Researcher: The target is a polyhydroxyalkanoic acid system protein.

Target sequence: MAQPFIVSIPHRLGKEEATRRLKTGLGSVRSEYGKILQINEEIWSGDRLAFQLTALKQQVGGTIEVAEDHVKLEVMLPWLLAGLAHGIQATIRSRATRMLEKKTTDV

Starting binder: MNLEEFRELIEALERADRMSEEELFEFVVEGGGERFARFMRRLAERKGRSYAARFFRKQLRPWIIIFKALYMILEEVADNQ

Co-folded model of the target and the binder:
Amino acid sequence: MAQPFIVSIPHRLGKEEATRRLKTGLGSVRSEYGKILQINEEIWSGDRLAFQLTALKQQVGGTIEVAEDHVKLEVMLPWLLAGLAHGIQATIRSRATRMLEKKTTDV
Amino acid sequence: MNLEEFRELIEALERADRMSEEELFEFVVEGGGERFARFMRRLAERKGRSYAARFFRKQLRPWIIIFKALYMILEEVADNQ
């Protein structure tokens, strides 16, 4: 059973410029990762990109939705990775809290 | 998740890929969610901790590549870029 993995990025670019920059990023991926990763699908429907990637025989699909003030990536993770990703995210948030407390205490 | 958290996740996965098999097993059972930790412990009981670590590392490696590629795409729209 797969779970969605979501990354949301705020921006002040507007939809048109954000879309142009995402297309630049796709080009950079082909340039930097072309030997180990394939972009099998890149379909733009208005403000939405549907994609498929393959790396080391693992195929994954997802979407990027472009809004005026943010971009939202959604990818379906296998449950094994979703569990670890969730735990690491919780650890990252806990570390951020400890860093804020440490700064206050160090005064 | 935001972009900074995504970067930190990728860095954590890269560190995990460089760990010894024993270190990796401890990392995943302590760092993962309860269901995931239980799965890894049960696999280790059946086939050994080294096997469980190798099994997880094989699942991990393609996703590190995929996440790094996705990060490169998303980085283009970040305000600090």
């Amino acid at each position: 059973m797969a779970q969605p993995f979501i990354v949301s990025i705020p921006h002040r670019l507007g939809k048109e410029e954000a879309t142009r920059r995402l297309k630049t990023g796709l080009g950079s991926v082909r340039s930097e990762y072309g030997k180990i990763l394939q972009i099998n699908e890149e379909i733009w429907s208005g403000d939405r990109l549907a994609f498929q990637l393959t790396a080391l025989k693992q195929q994954v699909g997802g979407t990027i939705e472009v809004a005026e003030d943010h971009v939202k990536l959604e990818v379906m993770l296998p449950w094994l990775l979703a569990g670890l990703a969730h735990g690491i995210q919780a650890t990252i948030r806990s570390r951020a809290t400890r860093m804020l407390e440490k700064k206050t205490t160090d005064v | 998740m935001n972009l900074e958290e995504f970067r930190e996740l990728i860095e954590a996965l890269e560190r995990a890929d460089r760990m010894s098999e024993e270190e990796l097993f401890e990392f995943v059972v302590e760092g993962g969610g309860e269901r995931f930790a239980r799965f890894m412990r049960r696999l280790a009981e059946r086939k050994g901790r080294s096997y469980a670590a190798r099994f997880f590392r094989k699942q991990l490696r393609p996703w590190i590549i995929i996440f790094k590629a996705l990060y490169m795409i998303l980085e283009e729209v970040a305000d600090n870029q």

Modeller: All structures and binding outcomes here are computed, not measured.

Researcher: What does swapping D to K at binder position 79 do?

Modeller: The variant is predicted to bind more tightly and becomes the working design. In the binder's tail, D79 has no lasting target contact, whereas K79 hydrogen-bonds through its backbone to target R21. Lysine may therefore help indirectly, by settling the tail.

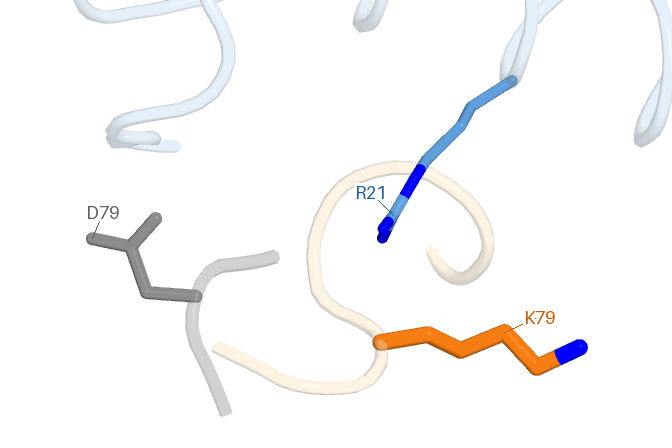
D to K at position 79 beside target R21, with the old side chain gray, the new orange and target residues blue. Only one of the repeated predictions is pictured each time, with dashes for its possible hydrogen bonds; some don't hold up in repeat predictions, and the text doesn't count them.

Researcher: What about L to V at position 13, with A to G at 69?

Modeller: That scores about level with the working design, so neither is kept. In the first helix, V13 still reaches target I88. In the fourth, A69 rests against target V29, while glycine only grazes V29 and L37, an apparently tolerable loss.

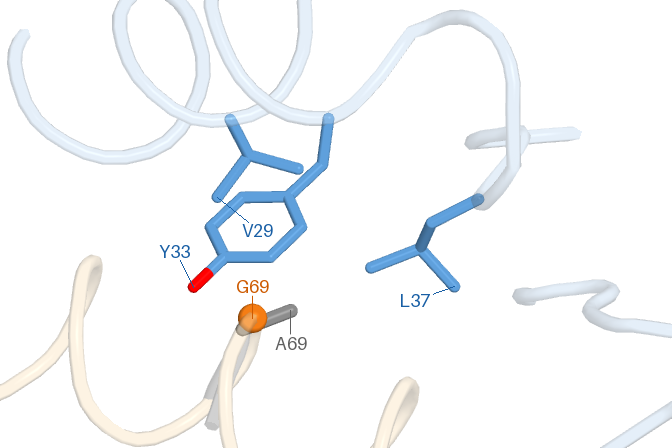
A to G at position 69, near target V29, Y33 and L37.

Researcher: And W to F at position 63, with I to Y at 73?

Modeller: Predicted binding is weaker, and both fourth-helix swaps are dropped. The smaller F63 loses target Q58 and V75. Y73 gives up target V29 and reaches L49 and I64. Its bulky, polar-tipped ring may suit that hydrophobic pocket poorly, though either swap could be responsible.

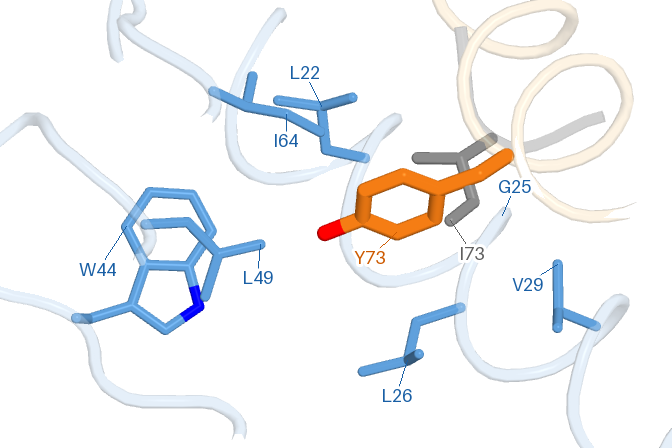
I to Y at position 73, among target L22, L26, V29, L49 and I64.

Researcher: How about E to K at position 45, with M to L at 72?

Modeller: It scores about the same, leaving the working design unchanged. Position 45, in the third helix, has no steady target partner with either charge. L72 loses target E32 but preserves methionine's packing against S28, V29 and Y33.

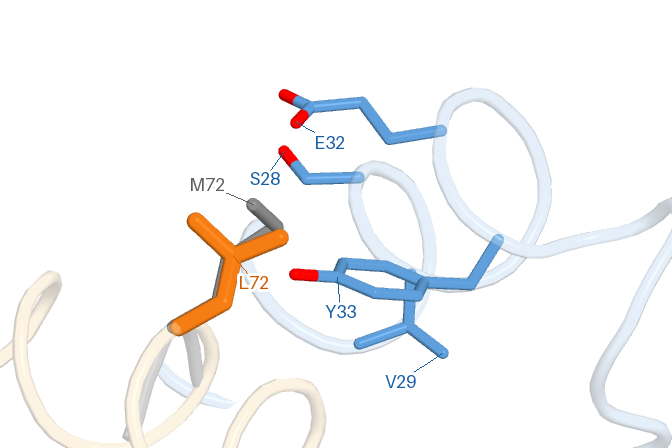
M to L at position 72, beside target S28, V29, E32 and Y33.

Researcher: What comes of F to L at position 27, with I to H at 65?

Modeller: Predicted binding hardly changes, and neither is adopted. In the second helix, L27 still touches target T91 but loses a backbone hydrogen bond to it, along with packing on I88. H65 keeps target I36 and L56 while releasing L37 and A55. Binder A69 picks up target L37, perhaps compensating in part.

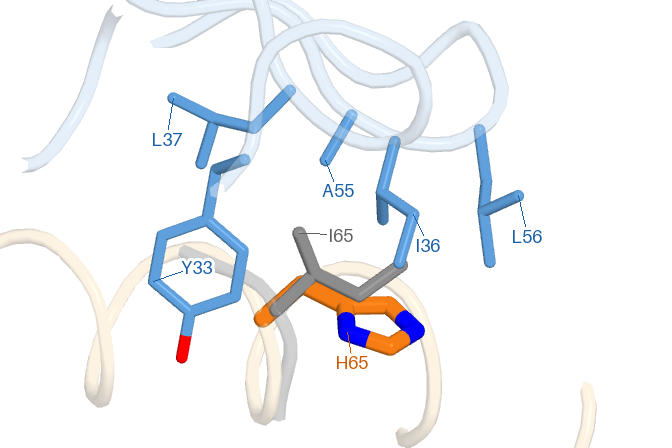
I to H at position 65, near target I36, L37, A55 and L56.

Researcher: And V to Y at position 77, with Q to Y at 81?

Modeller: This variant scores below the working design and is set aside. Y77 loses target H11 but gains contacts, including hydrogen bonds to the backbone of target A18 and L22. At the binder's end, Q81 lies against target H11 and L13 and hydrogen-bonds to the R12 backbone; Y81 trades all that for R21. The new contacts may not repay disturbing the old arrangement.

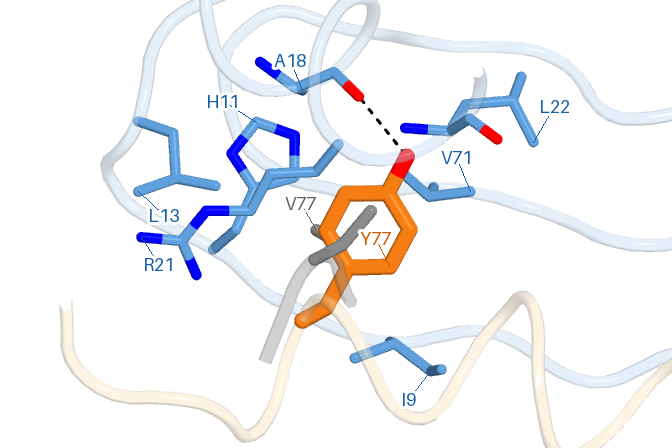
V to Y at position 77, among target H11, L13, A18, R21, L22 and V71.

Researcher: What does W to I at position 63 do alone?

Modeller: It is predicted to bind about as tightly, so W63 stays. Isoleucine retains target L77 and L81 while losing Q58, V60, V75 and P78. Binder P62 and I66 gain packing nearby, which may offset this. The large ring seems dispensable, pointing suspicion toward Y73 in the earlier pair.

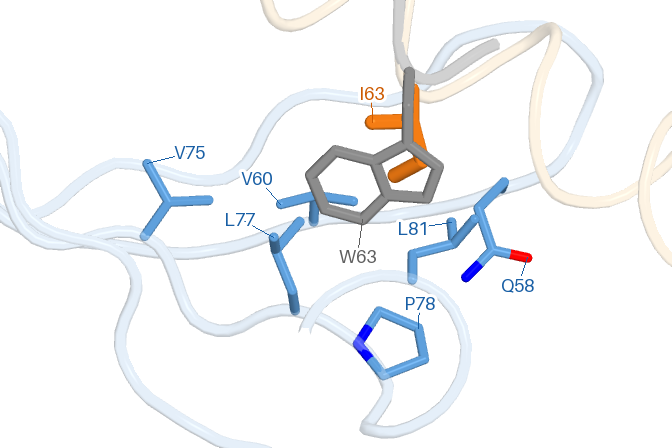
W to I at position 63, near target Q58, V60, V75, L77, P78 and L81.

Researcher: How does G to R at position 32 fare, with E to Q at 76?

Modeller: The pair scores on a par with the working design and isn't kept. G32 only skims the target helix around G87, and arginine finds no stable partner. Q76 loses target T24 but keeps its packing and hydrogen bond with R21. That bond uses the binder's backbone, so it shouldn't need an acidic side chain.

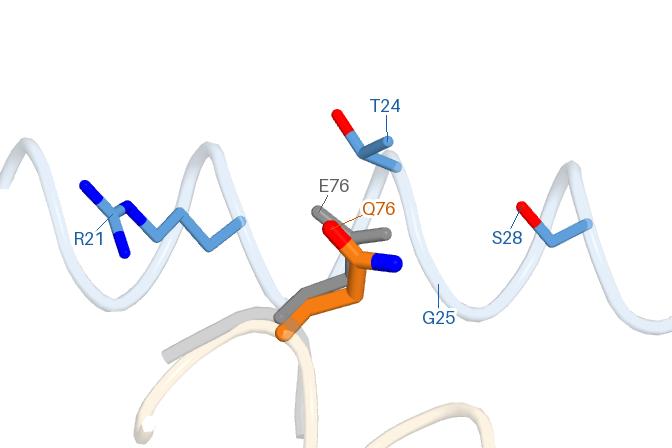
E to Q at position 76, beside target R21 and T24.

Researcher: And L to R at position 60, with I to V at 73?

Modeller: That is predicted to bind more weakly, so both are discarded. Neither residue at 60 contacts the target steadily here. The shorter V73 keeps target L22, G25 and L26 but, like tyrosine, misses V29. Isoleucine may fit that pocket best, although an indirect effect of R60 remains possible.

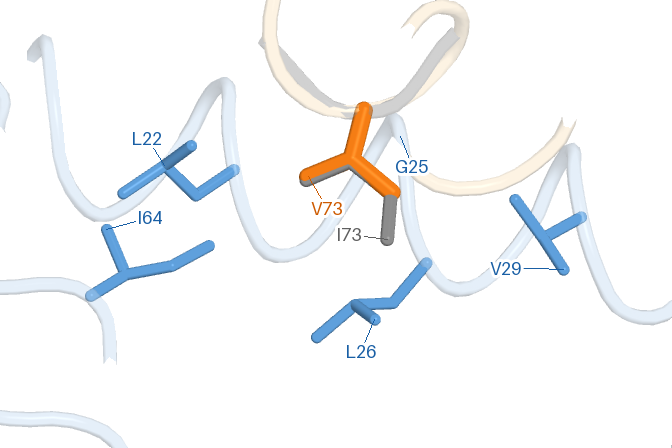
I to V at position 73, among target L22, G25, L26 and V29.

Researcher: What about G to N at position 31, with M to K at 72?

Modeller: Predicted binding is similar, and the working design stands. Position 31, in the second helix, only brushes the target either way. K72 keeps methionine's contacts and adds a salt bridge to target E32, with no evident benefit, perhaps because water competes for both charges.

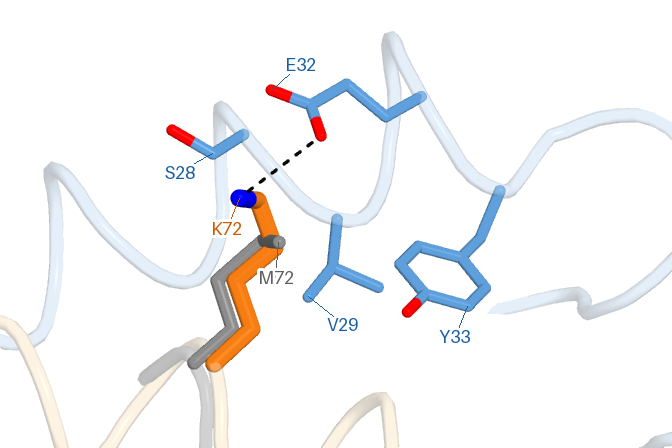
M to K at position 72, beside target S28, V29, E32 and Y33.

Researcher: Suppose G to N at position 31 comes with L to F at 13?

Modeller: This scores above the working design, and both swaps carry forward. Where L13 touches only target I88, F13 also reaches L84 and A85, while N31 remains peripheral. Wider coverage of that hydrophobic helix face is a plausible explanation, but no variant isolates F13.

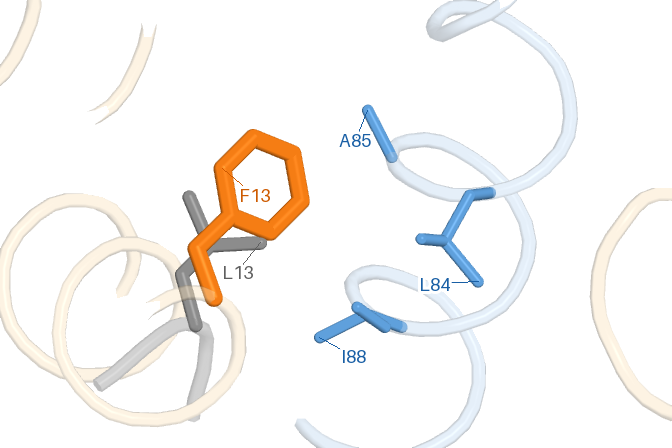
L to F at position 13, near target L84, A85 and I88.

Researcher: What happens with F to R at position 56?

Modeller: The variant is predicted to bind more weakly, so F56 remains. Its ring, on the fourth helix, lies against target L81 and L84, whereas arginine holds no lasting contact. A charged side chain probably makes a poor cover for those leucines.

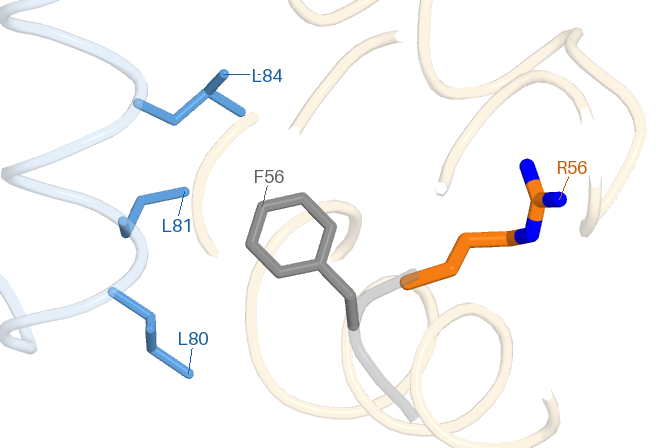
F to R at position 56, beside target L80, L81 and L84.

Researcher: And L to F at position 9, with F to L at 39?

Modeller: Together they score below the working design, and neither stays. F9 keeps target F5, A85 and I88 and adds Q89, while L39, in the third helix, holds target W79 but loses L80. Binder E5 also loses its salt bridge to target R93, and binder F13 its contact with target L84. Crowding around the first helix or thinner packing at 39 could explain it.

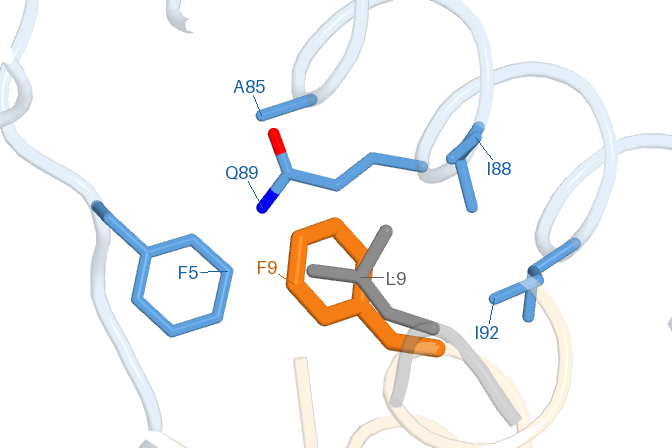
L to F at position 9, among target F5, A85, I88 and Q89.

Researcher: How about M to A at position 72?

Modeller: It scores roughly level, so M72 is retained. Alanine gives up target S28, E32 and Y33 and scarcely reaches V29, and binder E76 loses target T24. With leucine and lysine also tolerated, methionine's packing here seems to contribute little.

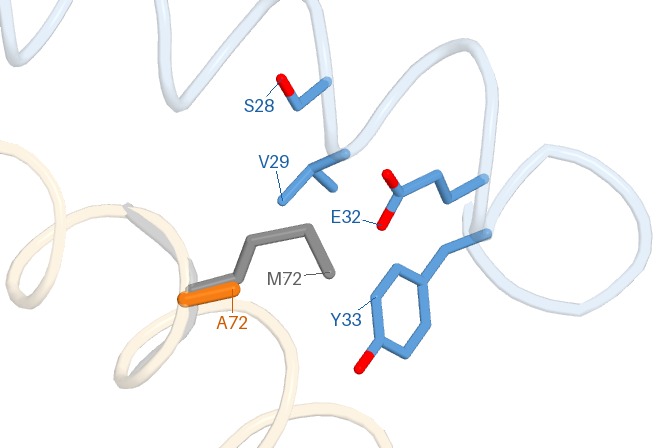
M to A at position 72, near target S28, V29, E32 and Y33.

Researcher: What of M to Y at position 1, with F to Y at 67?

Modeller: Binding is predicted to weaken, and both are rejected. Y1 keeps methionine's contacts and adds hydrogen bonds to target Q89 and the A85 backbone. Y67, like F67, meets target F5 and L77. These contacts don't explain the decline, though burying a hydroxyl at 67 could be costly.

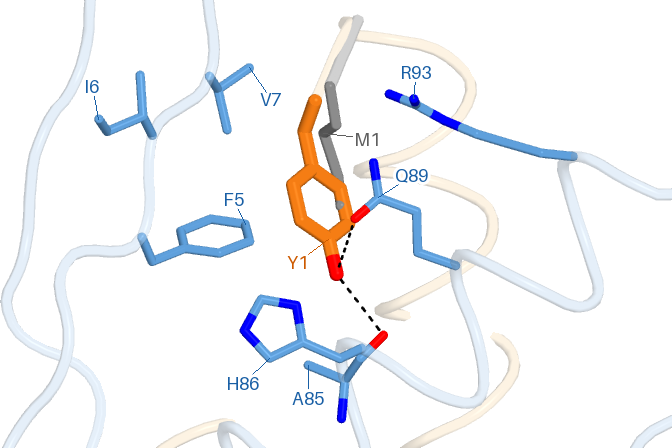
M to Y at position 1, beside target F5, V7, A85 and Q89.

Researcher: And M to W at position 1, with F to V at 36?

Modeller: This variant is predicted to bind more tightly, so both join the working design. W1 preserves packing on target F5, V7 and Q89 and backbone hydrogen bonds with I6 and S8, and adds packing on I6 and A85. In the third helix, V36 touches target W79 and L80, where F36 touches only L80. Binder F56 gains target L80, and binder W63 exchanges target Q58 for M76. Fuller hydrophobic packing may be the reason, but the credit can't be divided between the swaps.

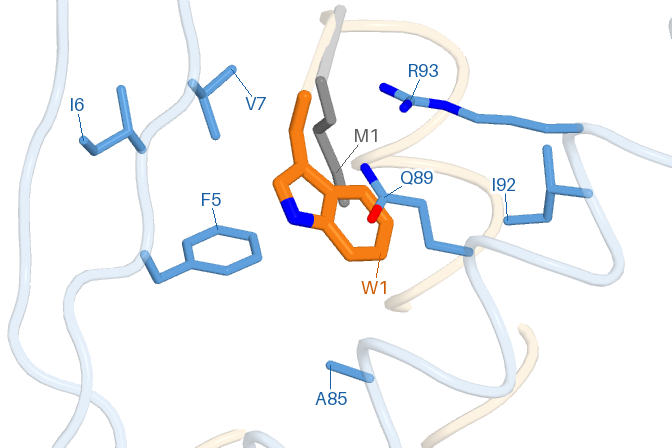
M to W at position 1, among target F5, I6, V7, A85 and Q89.

Researcher: Which design is best overall?

Modeller: The current working design, which scores far above the start and has a confidently predicted interface. It carries W1, F13, N31, V36 and K79.

Final sequence: WNLEEFRELIEAFERADRMSEEELFEFVVENGGERVARFMRRLAERKGRSYAARFFRKQLRPWIIIFKALYMILEEVAKNQ

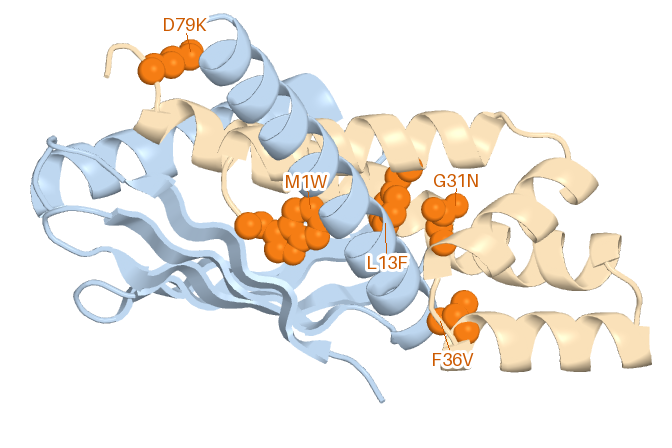
The whole final complex, with the target pale blue, the binder pale orange and side chains that differ from the start as orange spheres.

Researcher: So what does this target want from a binder?

Modeller: The predictions favor broad hydrophobic coverage, with backbone hydrogen bonds at both ends of the binder. The clearest case is a nonpolar side chain at binder position 56, against target L81 and L84. Paired swaps suggest aromatics at 1 and 13, against the target's first strand and its helix around A85, and isoleucine at 73, spanning target L22 to V29. Valine suffices at 36, and lysine is favored over aspartate at 79. Binder I66, L70 and L74 also cover the target's strands, though no variant tests them. Position 63 accepts a smaller hydrophobic residue, and 72 is permissive.

The predictions argue against arginine at 56 and, less certainly because the swaps come paired, against tyrosine at 67, 73, 77 or 81, valine at 73, and enlarging 9 while shrinking 39. Extra hydrogen bonds or salt bridges don't reliably bring tighter predicted binding.